Redesigning a minibinder against a BadM/Rrf2 family regulator

Our target is a BadM/Rrf2 family transcriptional regulator from Myxococcota: MRLSTKTRYGVRAIFDIAYHGQDQPGVAAQAKDIARREDIPLRYLEQIFQDLKRAGLVESKRGPRGGYSLKRSAEEITLGDVVRALQGPIEEMFVVEDTAQNSSARPRRARQSASAGAAEGSAPATELGSRAITSRTVTVALWRELATHVSQWFDSVSISDLVLRGEELGLPRAGAGQPMYYI

Our starting minibinder has 71 residues: HSSSTAEIAIDEFVKLDEEADRKMRAFAEANGDDDEELKKFEKKLDEEYGDDMNFGLIIILAFKKKKEKNQ

In silico complex, binder last:
Amino acid sequence: MRLSTKTRYGVRAIFDIAYHGQDQPGVAAQAKDIARREDIPLRYLEQIFQDLKRAGLVESKRGPRGGYSLKRSAEEITLGDVVRALQGPIEEMFVVEDTAQNSSARPRRARQSASAGAAEGSAPATELGSRAITSRTVTVALWRELATHVSQWFDSVSISDLVLRGEELGLPRAGAGQPMYYI
Amino acid sequence: HSSSTAEIAIDEFVKLDEEADRKMRAFAEANGDDDEELKKFEKKLDEEYGDDMNFGLIIILAFKKKKEKNQ
């Protein structure tokens, strides 16, 4: 699994709602406004919002002040939540060839060796345990450990943390800093 | 004054993200509101950029983890 375009835009969209929605009390963020601010094609953003709604991260509202709003507080939504909503388990981003990217090649070769009994022990642990530990066994374990650390990091970063970072960087909010060019 | 490994990885990630964004917008302008074509093009972008962006992300996060440990 790769870092998807949908996920990159989804994080940007949720950040936009959280960051700019505080300056428009009583008004949900309209998808066309988010698409314009974030430079995302509107119809593609609408597809992303359907997935985020399905995952319970955003909600839609009808009416003249309708649009999208967070269904949970920005402090309760993590980067991990958004990634899982849009592309699935984070650990699958880093799964090596024998399980995700080329799952048929490595497991079939390993299964062939396991079927031969005591030869190359790529058999399930219940058959032979660690009998045929290879360099691939060691490196796969490393990538799974990395995937776990990445997942934990994503779950440690809230949308509120991103809002705070935007404030620290001086990102203007929508409607803030009205032009002063006639002064 | 030389850039760190993490800074190089961040710069590369940003360049790939910007290039993918430009391609996505150009496609949407040329092909209008066809949802199925947008989905096909999304998968094409993911195939073209996804591995390099995933690698860049791994480097960035690994470097951040090392820095947290040292603090």

The site takes in the target's N-terminus, M1 to S4, and the helix that follows, with T5, R8, Y9 and R12. It also includes a loop from D39 to P41, helical R43, Y44 and Q47, and a hydrophobic group: F94, L146, V150, W153 and F154.

Every structure here is computed, and every outcome is a model's judgment of the interface, not a measurement. Each substitution is made in the binder, on the running best. We begin from a design that the model cannot place with confidence.

1. E42A, in helix 2, outperforms the start in silico by a wide margin. Where there was no reliable pose, we now see alanine packed against the target's T5 and Y44. A methyl group probably fits where a long, charged glutamate cannot. This mutant becomes the running best.

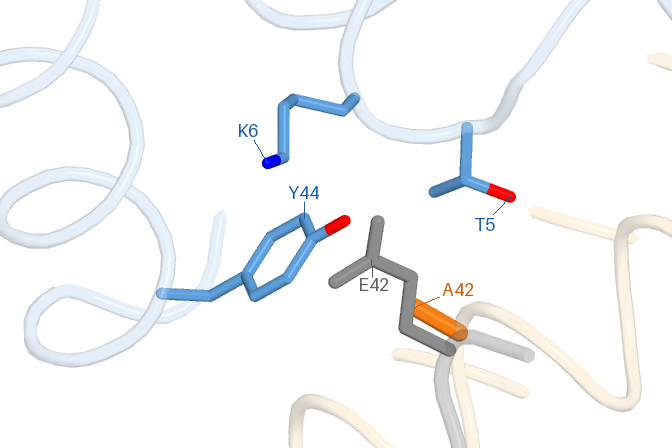
E42A beside the target's T5, K6 and Y44, with the old side chain gray, the new one orange and target residues blue. Throughout, dashed lines are the polar contacts of just the one model drawn; only those that persist from model to model count as bonds in the text.

2. D21N+D33E+L57P ties with the running best in silico. In helix 1, asparagine gives up salt bridges to the target's R8 and R12 but hydrogen-bonds to R8 and Y9. The loop glutamate packs against target R43, while proline in helix 2 loses leucine's contacts with target F94 and F154. The pose shifts, and new backbone hydrogen bonds to the target's M1 and L3 may offset the losses. We keep the running best.

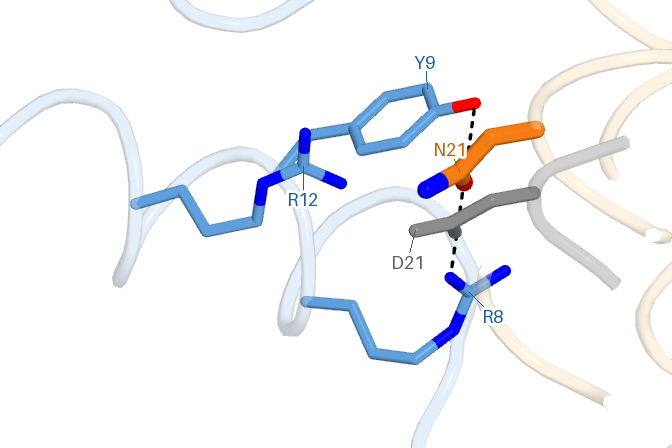
D21N with the target's R8, Y9 and R12.

3. R25S+L38I+E47Q underperforms in silico. The short serine in helix 1 only grazes target D39, where arginine had packed. In helix 2, residue 38 trades target R43 for Y44, and residue 47 stays marginal. The binder's D35 also loses its hydrogen bond to target Q47. These losses may add up, but we cannot apportion them.

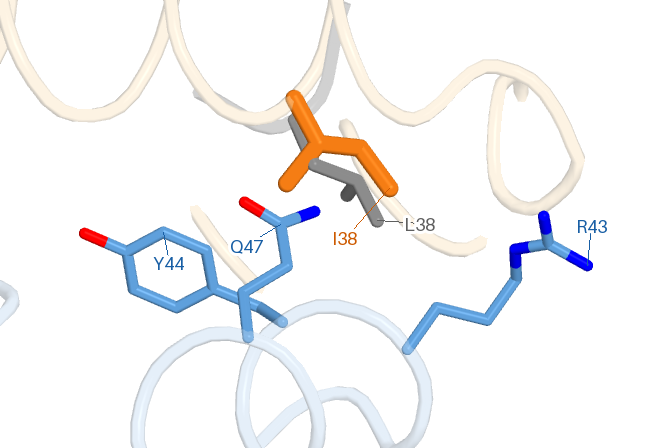
L38I near the target's R43, Y44 and Q47.

4. With A42L+D46E, both in helix 2, the mutant underperforms badly in silico, and no dependable pose remains. Alanine had fitted against the target's T5 and Y44, while aspartate packed on target S4 and hydrogen-bonded to T5, including its backbone. Both replacements are longer, so crowding is plausible at either position.

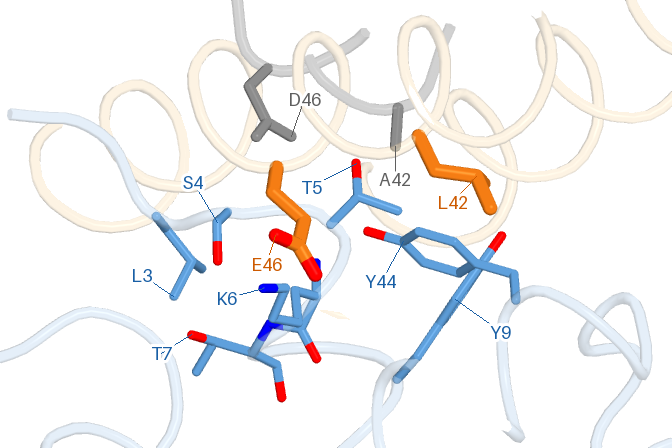
D46E and A42L laid onto the earlier pose, around the target's L3 to T7, Y9 and Y44.

5. R25N+D35G also underperforms heavily in silico, leaving the model unsure where the binder sits. Arginine in helix 1 had packed against target D39. Aspartate in helix 2 had made a salt bridge to target R43 and a backbone hydrogen bond to target Q47. Glycine removes that charge and may loosen the helix, though this pair cannot tell us which substitution matters.

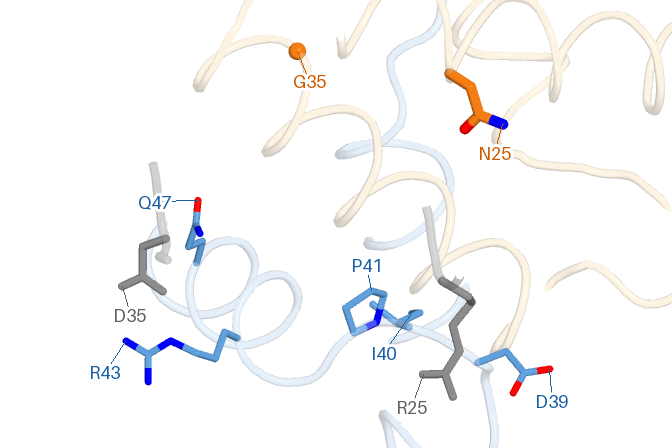
D35G and R25N overlaid on the earlier pose, with the target's D39 to P41, R43 and Q47.

6. For A42T+D51A+L57P, all in helix 2, we see severe underperformance in silico and no settled pose. Branched threonine may crowd the target's T5 and Y44, and alanine cannot keep aspartate's salt bridge to target R2. Proline replaces the leucine that lay against target F94 and F154. Mutant 2 tolerated that proline, so suspicion leans toward the other two.

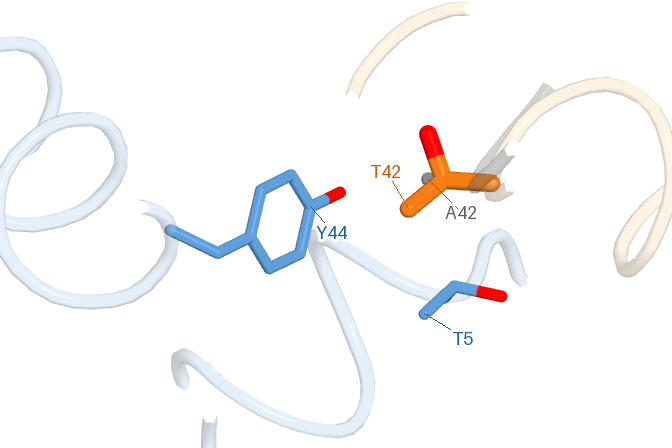
A42T next to the target's T5 and Y44.

7. D33E+E47K+L57Y underperforms the running best in silico. The loop glutamate again packs on target R43. In helix 2, lysine loses a faint contact with target R2, a like charge, and tyrosine fails to take over leucine's packing on target F94 and F154. The pose shifts, and the binder's I58 leaves target F94 too. This wider loss of hydrophobic contact may contribute.

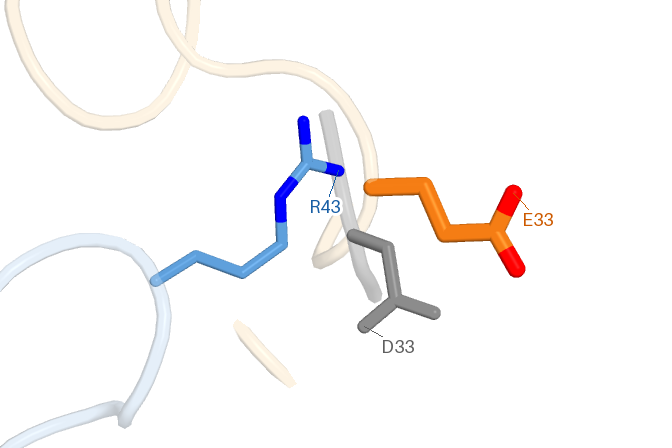
D33E beside the target's R43.

8. G50A+K64E, in helix 2, underperforms sharply in silico. Glycine had skimmed the target's R2 and L3. Alanine packs on R2, but the binder's D51 loses its salt bridge there, and the binder's F13 loses target L3. Residue 64 gives up only a light touch on target W153. The added methyl may displace the target's N-terminus, although it is not tested alone.

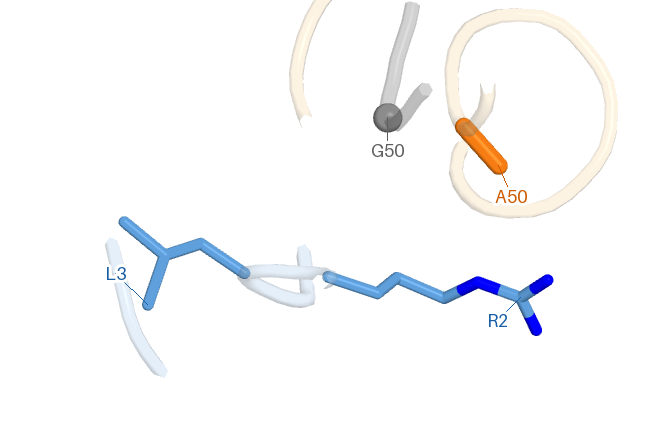
G50A with the target's R2 and L3.

9. E47D, in helix 2, draws level with the running best in silico. Glutamate had hardly reached target R2, and the shorter aspartate forms a salt bridge with it. The binder's D51 already pairs with that arginine, which may be why another partner adds little. We leave the running best unchanged.

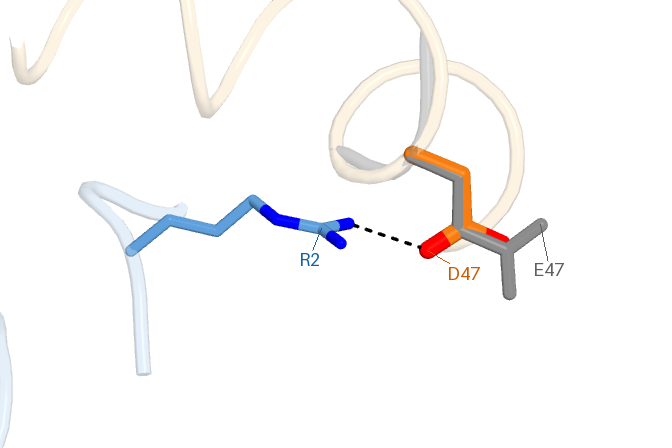
E47D and the target's R2.

10. R25N+E47D outperforms in silico, and we carry both forward. Aspartate again pairs with target R2. In helix 1, arginine had simply packed on target D39; asparagine hydrogen-bonds to its backbone and packs on both D39 and P41. A compact amide seems to suit this loop. Since E47D alone was neutral, R25N probably supplies the gain, alone or in concert with it. That also points to D35G as the trouble in mutant 5.

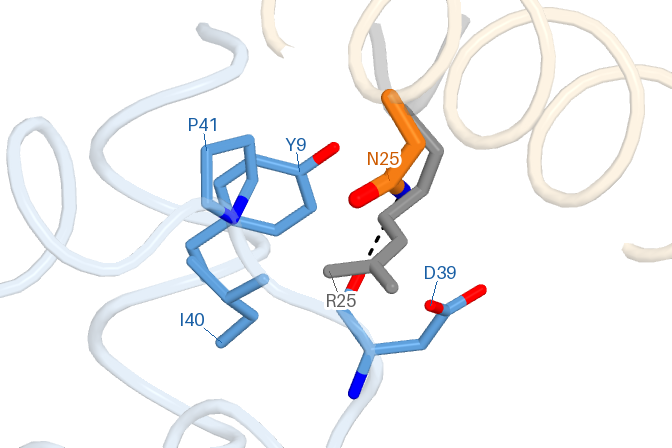
R25N among the target's Y9, D39, I40 and P41.

11. The mutant D33N+I58L+L61Q underperforms in silico. Loop residue 33 brushes target R43 both before and after. In helix 2, however, residue 58 loses its packing on target F94, and residue 61 loses target W153. Leucine branches differently from isoleucine, and glutamine is polar, so a poorer fit to these aromatic rings is the likely cause.

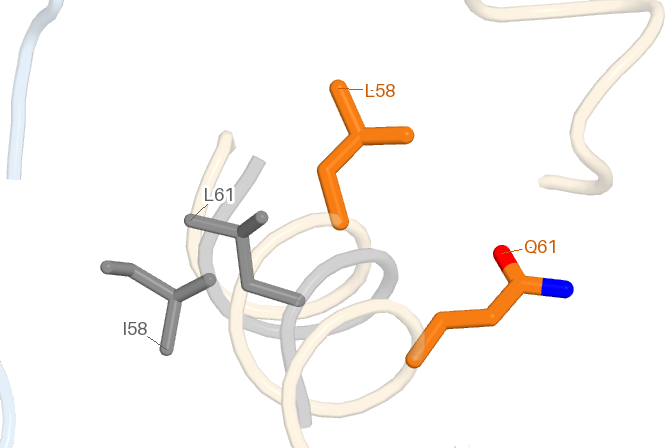
I58L and L61Q, with the old binder laid onto the new pose and no target residue near enough to draw.

12. D47N, in helix 2, performs on a par with the running best in silico. The salt bridge to target R2 becomes a hydrogen bond. As mutant 9 suggested, this position seems not to depend on an ion pair. Aspartate stays.

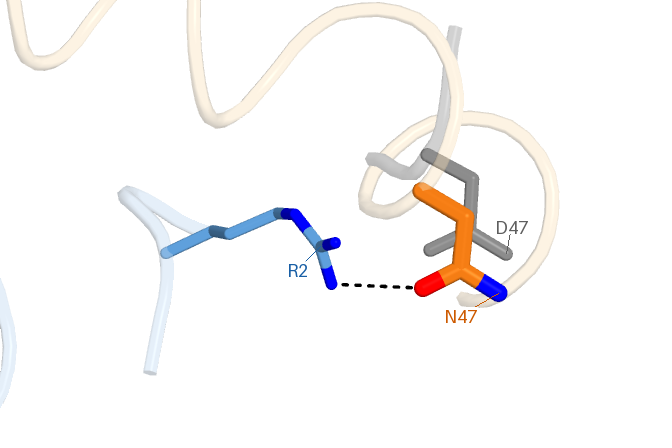
D47N alongside the target's R2.

13. M24L, in helix 1, underperforms in silico. Both side chains pack against the target's Y9, P41 and Y44, and the binder's L38 even gains contact with Y44. The contacts do not explain the drop. Perhaps flexible, unbranched methionine follows these rings more closely.

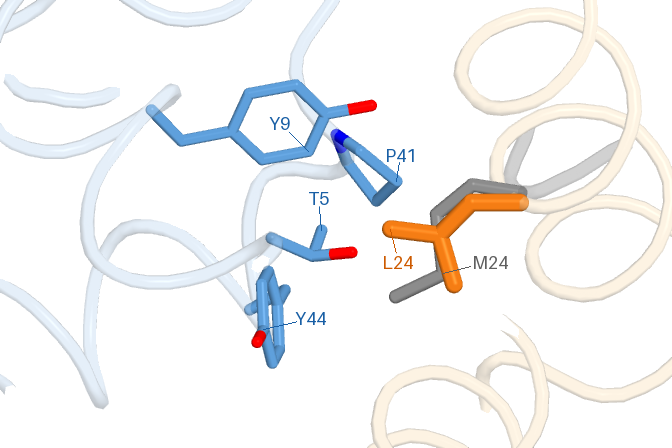
M24L amid the target's T5, Y9, P41 and Y44.

14. K64L, late in helix 2, makes no real difference in silico. Lysine had sat near the like charge of target R165, and leucine finds no lasting partner. Any repulsion was apparently minor, and we do not adopt the substitution.

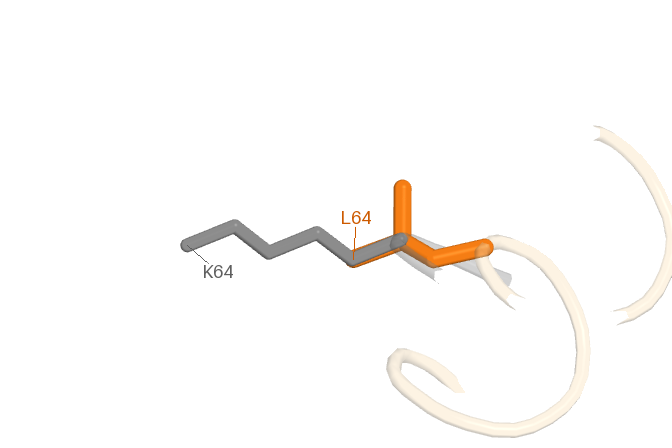
K64L, with the old binder superposed on the new pose and no target residue close enough to show.

15. D46S, in helix 2, underperforms the running best in silico. Serine keeps the packing on target S4 and the hydrogen bonds to T5, and the binder's A42 adds a backbone hydrogen bond to T5. So the contacts offer no explanation. One possibility is that aspartate's negative charge suits the start of the target's helix, where backbone NH groups are exposed.

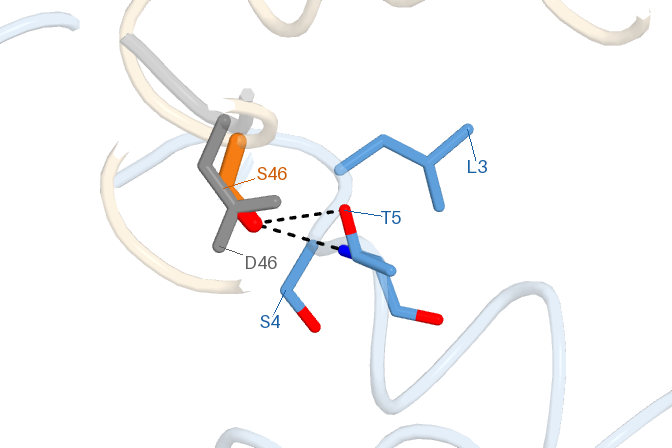
D46S by the target's L3, S4 and T5.

16. K39R+N54G+L61I, all in helix 2, outperforms in silico and becomes the running best. Residue 39 still just brushes the target's Y44 and Q47, and residue 61 still packs on target W153. Glycine gives up asparagine's packing on target R2 and its hydrogen bond to L3. Meanwhile, the binder's G50 gains a backbone-to-backbone hydrogen bond with target L3, and the binder's L57 and I58 pack on target M1. Removing a side chain may let the target's N-terminus settle closer, but no substitution here is isolated.

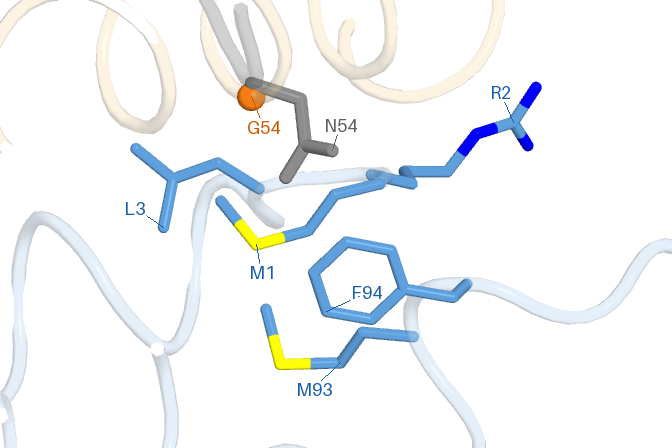
N54G with the target's M1, R2, L3, M93 and F94.

17. D46L+G50W+I61L, again in helix 2, underperforms drastically in silico, and the model can no longer place the binder. Leucine at 46 cannot make aspartate's side-chain hydrogen bonds to target T5. Tryptophan adds bulk where glycine's backbone met target L3. Either could be responsible; leucine at 61, facing target W153, is less suspect because earlier designs carried it.

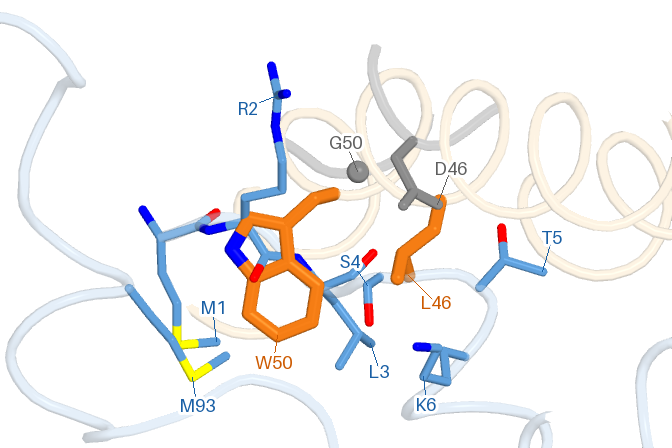
D46L and G50W laid onto the earlier pose, near the target's M1 to K6 and M93.

18. L45F+F55L+I58M underperforms by a large margin in silico, with no trustworthy pose. All three lie in helix 2. Residues 45 and 55 had only grazed the target's T5 and M1, respectively, whereas isoleucine packed on target M1, F94 and L146. Phenylalanine may crowd T5, or methionine may fit the hydrophobic patch poorly; we cannot separate the effects.

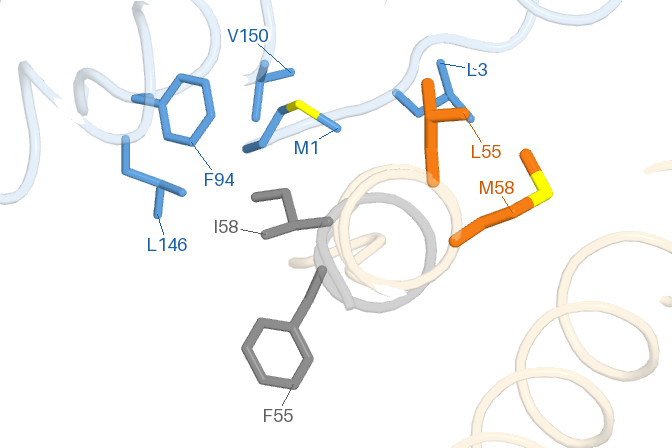
I58M and F55L overlaid on the earlier pose, with the target's M1, L3, F94, L146 and V150.

The overall best is mutant 16, carrying R25N+K39R+E42A+E47D+N54G+L61I. It far outperforms the start in silico, with a confidently predicted interface: HSSSTAEIAIDEFVKLDEEADRKMNAFAEANGDDDEELRKFAKKLDDEYGDDMGFGLIIIIAFKKKKEKNQ

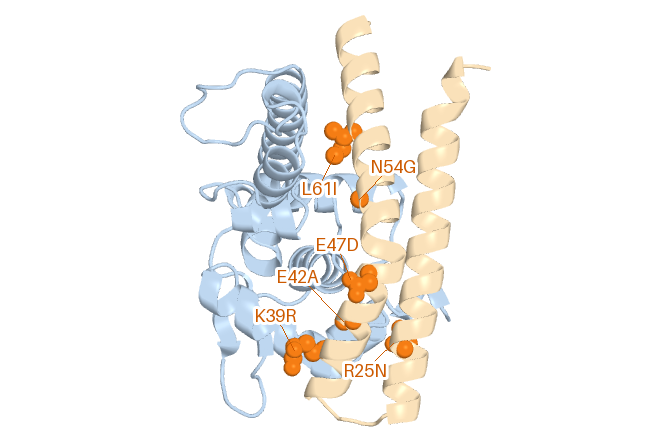
The final complex, with the target pale blue, the binder pale orange and side chains that differ from the start as orange spheres.

So what does this target want? The predictions favor close approach by helix 2, above all through alanine at binder position 42, against the target's T5 and Y44. Glycines at 50 and 54 appear to leave room for the target's N-terminus, though that evidence comes from combined substitutions.

They also favor acidic side chains facing a basic surface. The binder's D17 and D21 pair with target R8 and R12, D35 with target R43, and D51 with target R2. Aspartate is preferred at 46, beside target T5, and asparagine at 25, against the target's D39 loop. Position 47 accepts aspartate or asparagine.

Hydrophobic packing completes the modelled interface: the binder's M24 against target Y9, P41 and Y44, its F13 and M53 against target L3, and its L57, I58 and I61 across target M1, F94, L146, W153 and F154.

The predictions argue against leucine at 24 and serine at 46. Less directly, they discourage bulk at 42 or 50, losing the acids at 35 or 51, replacing I58, and a polar side chain at 61.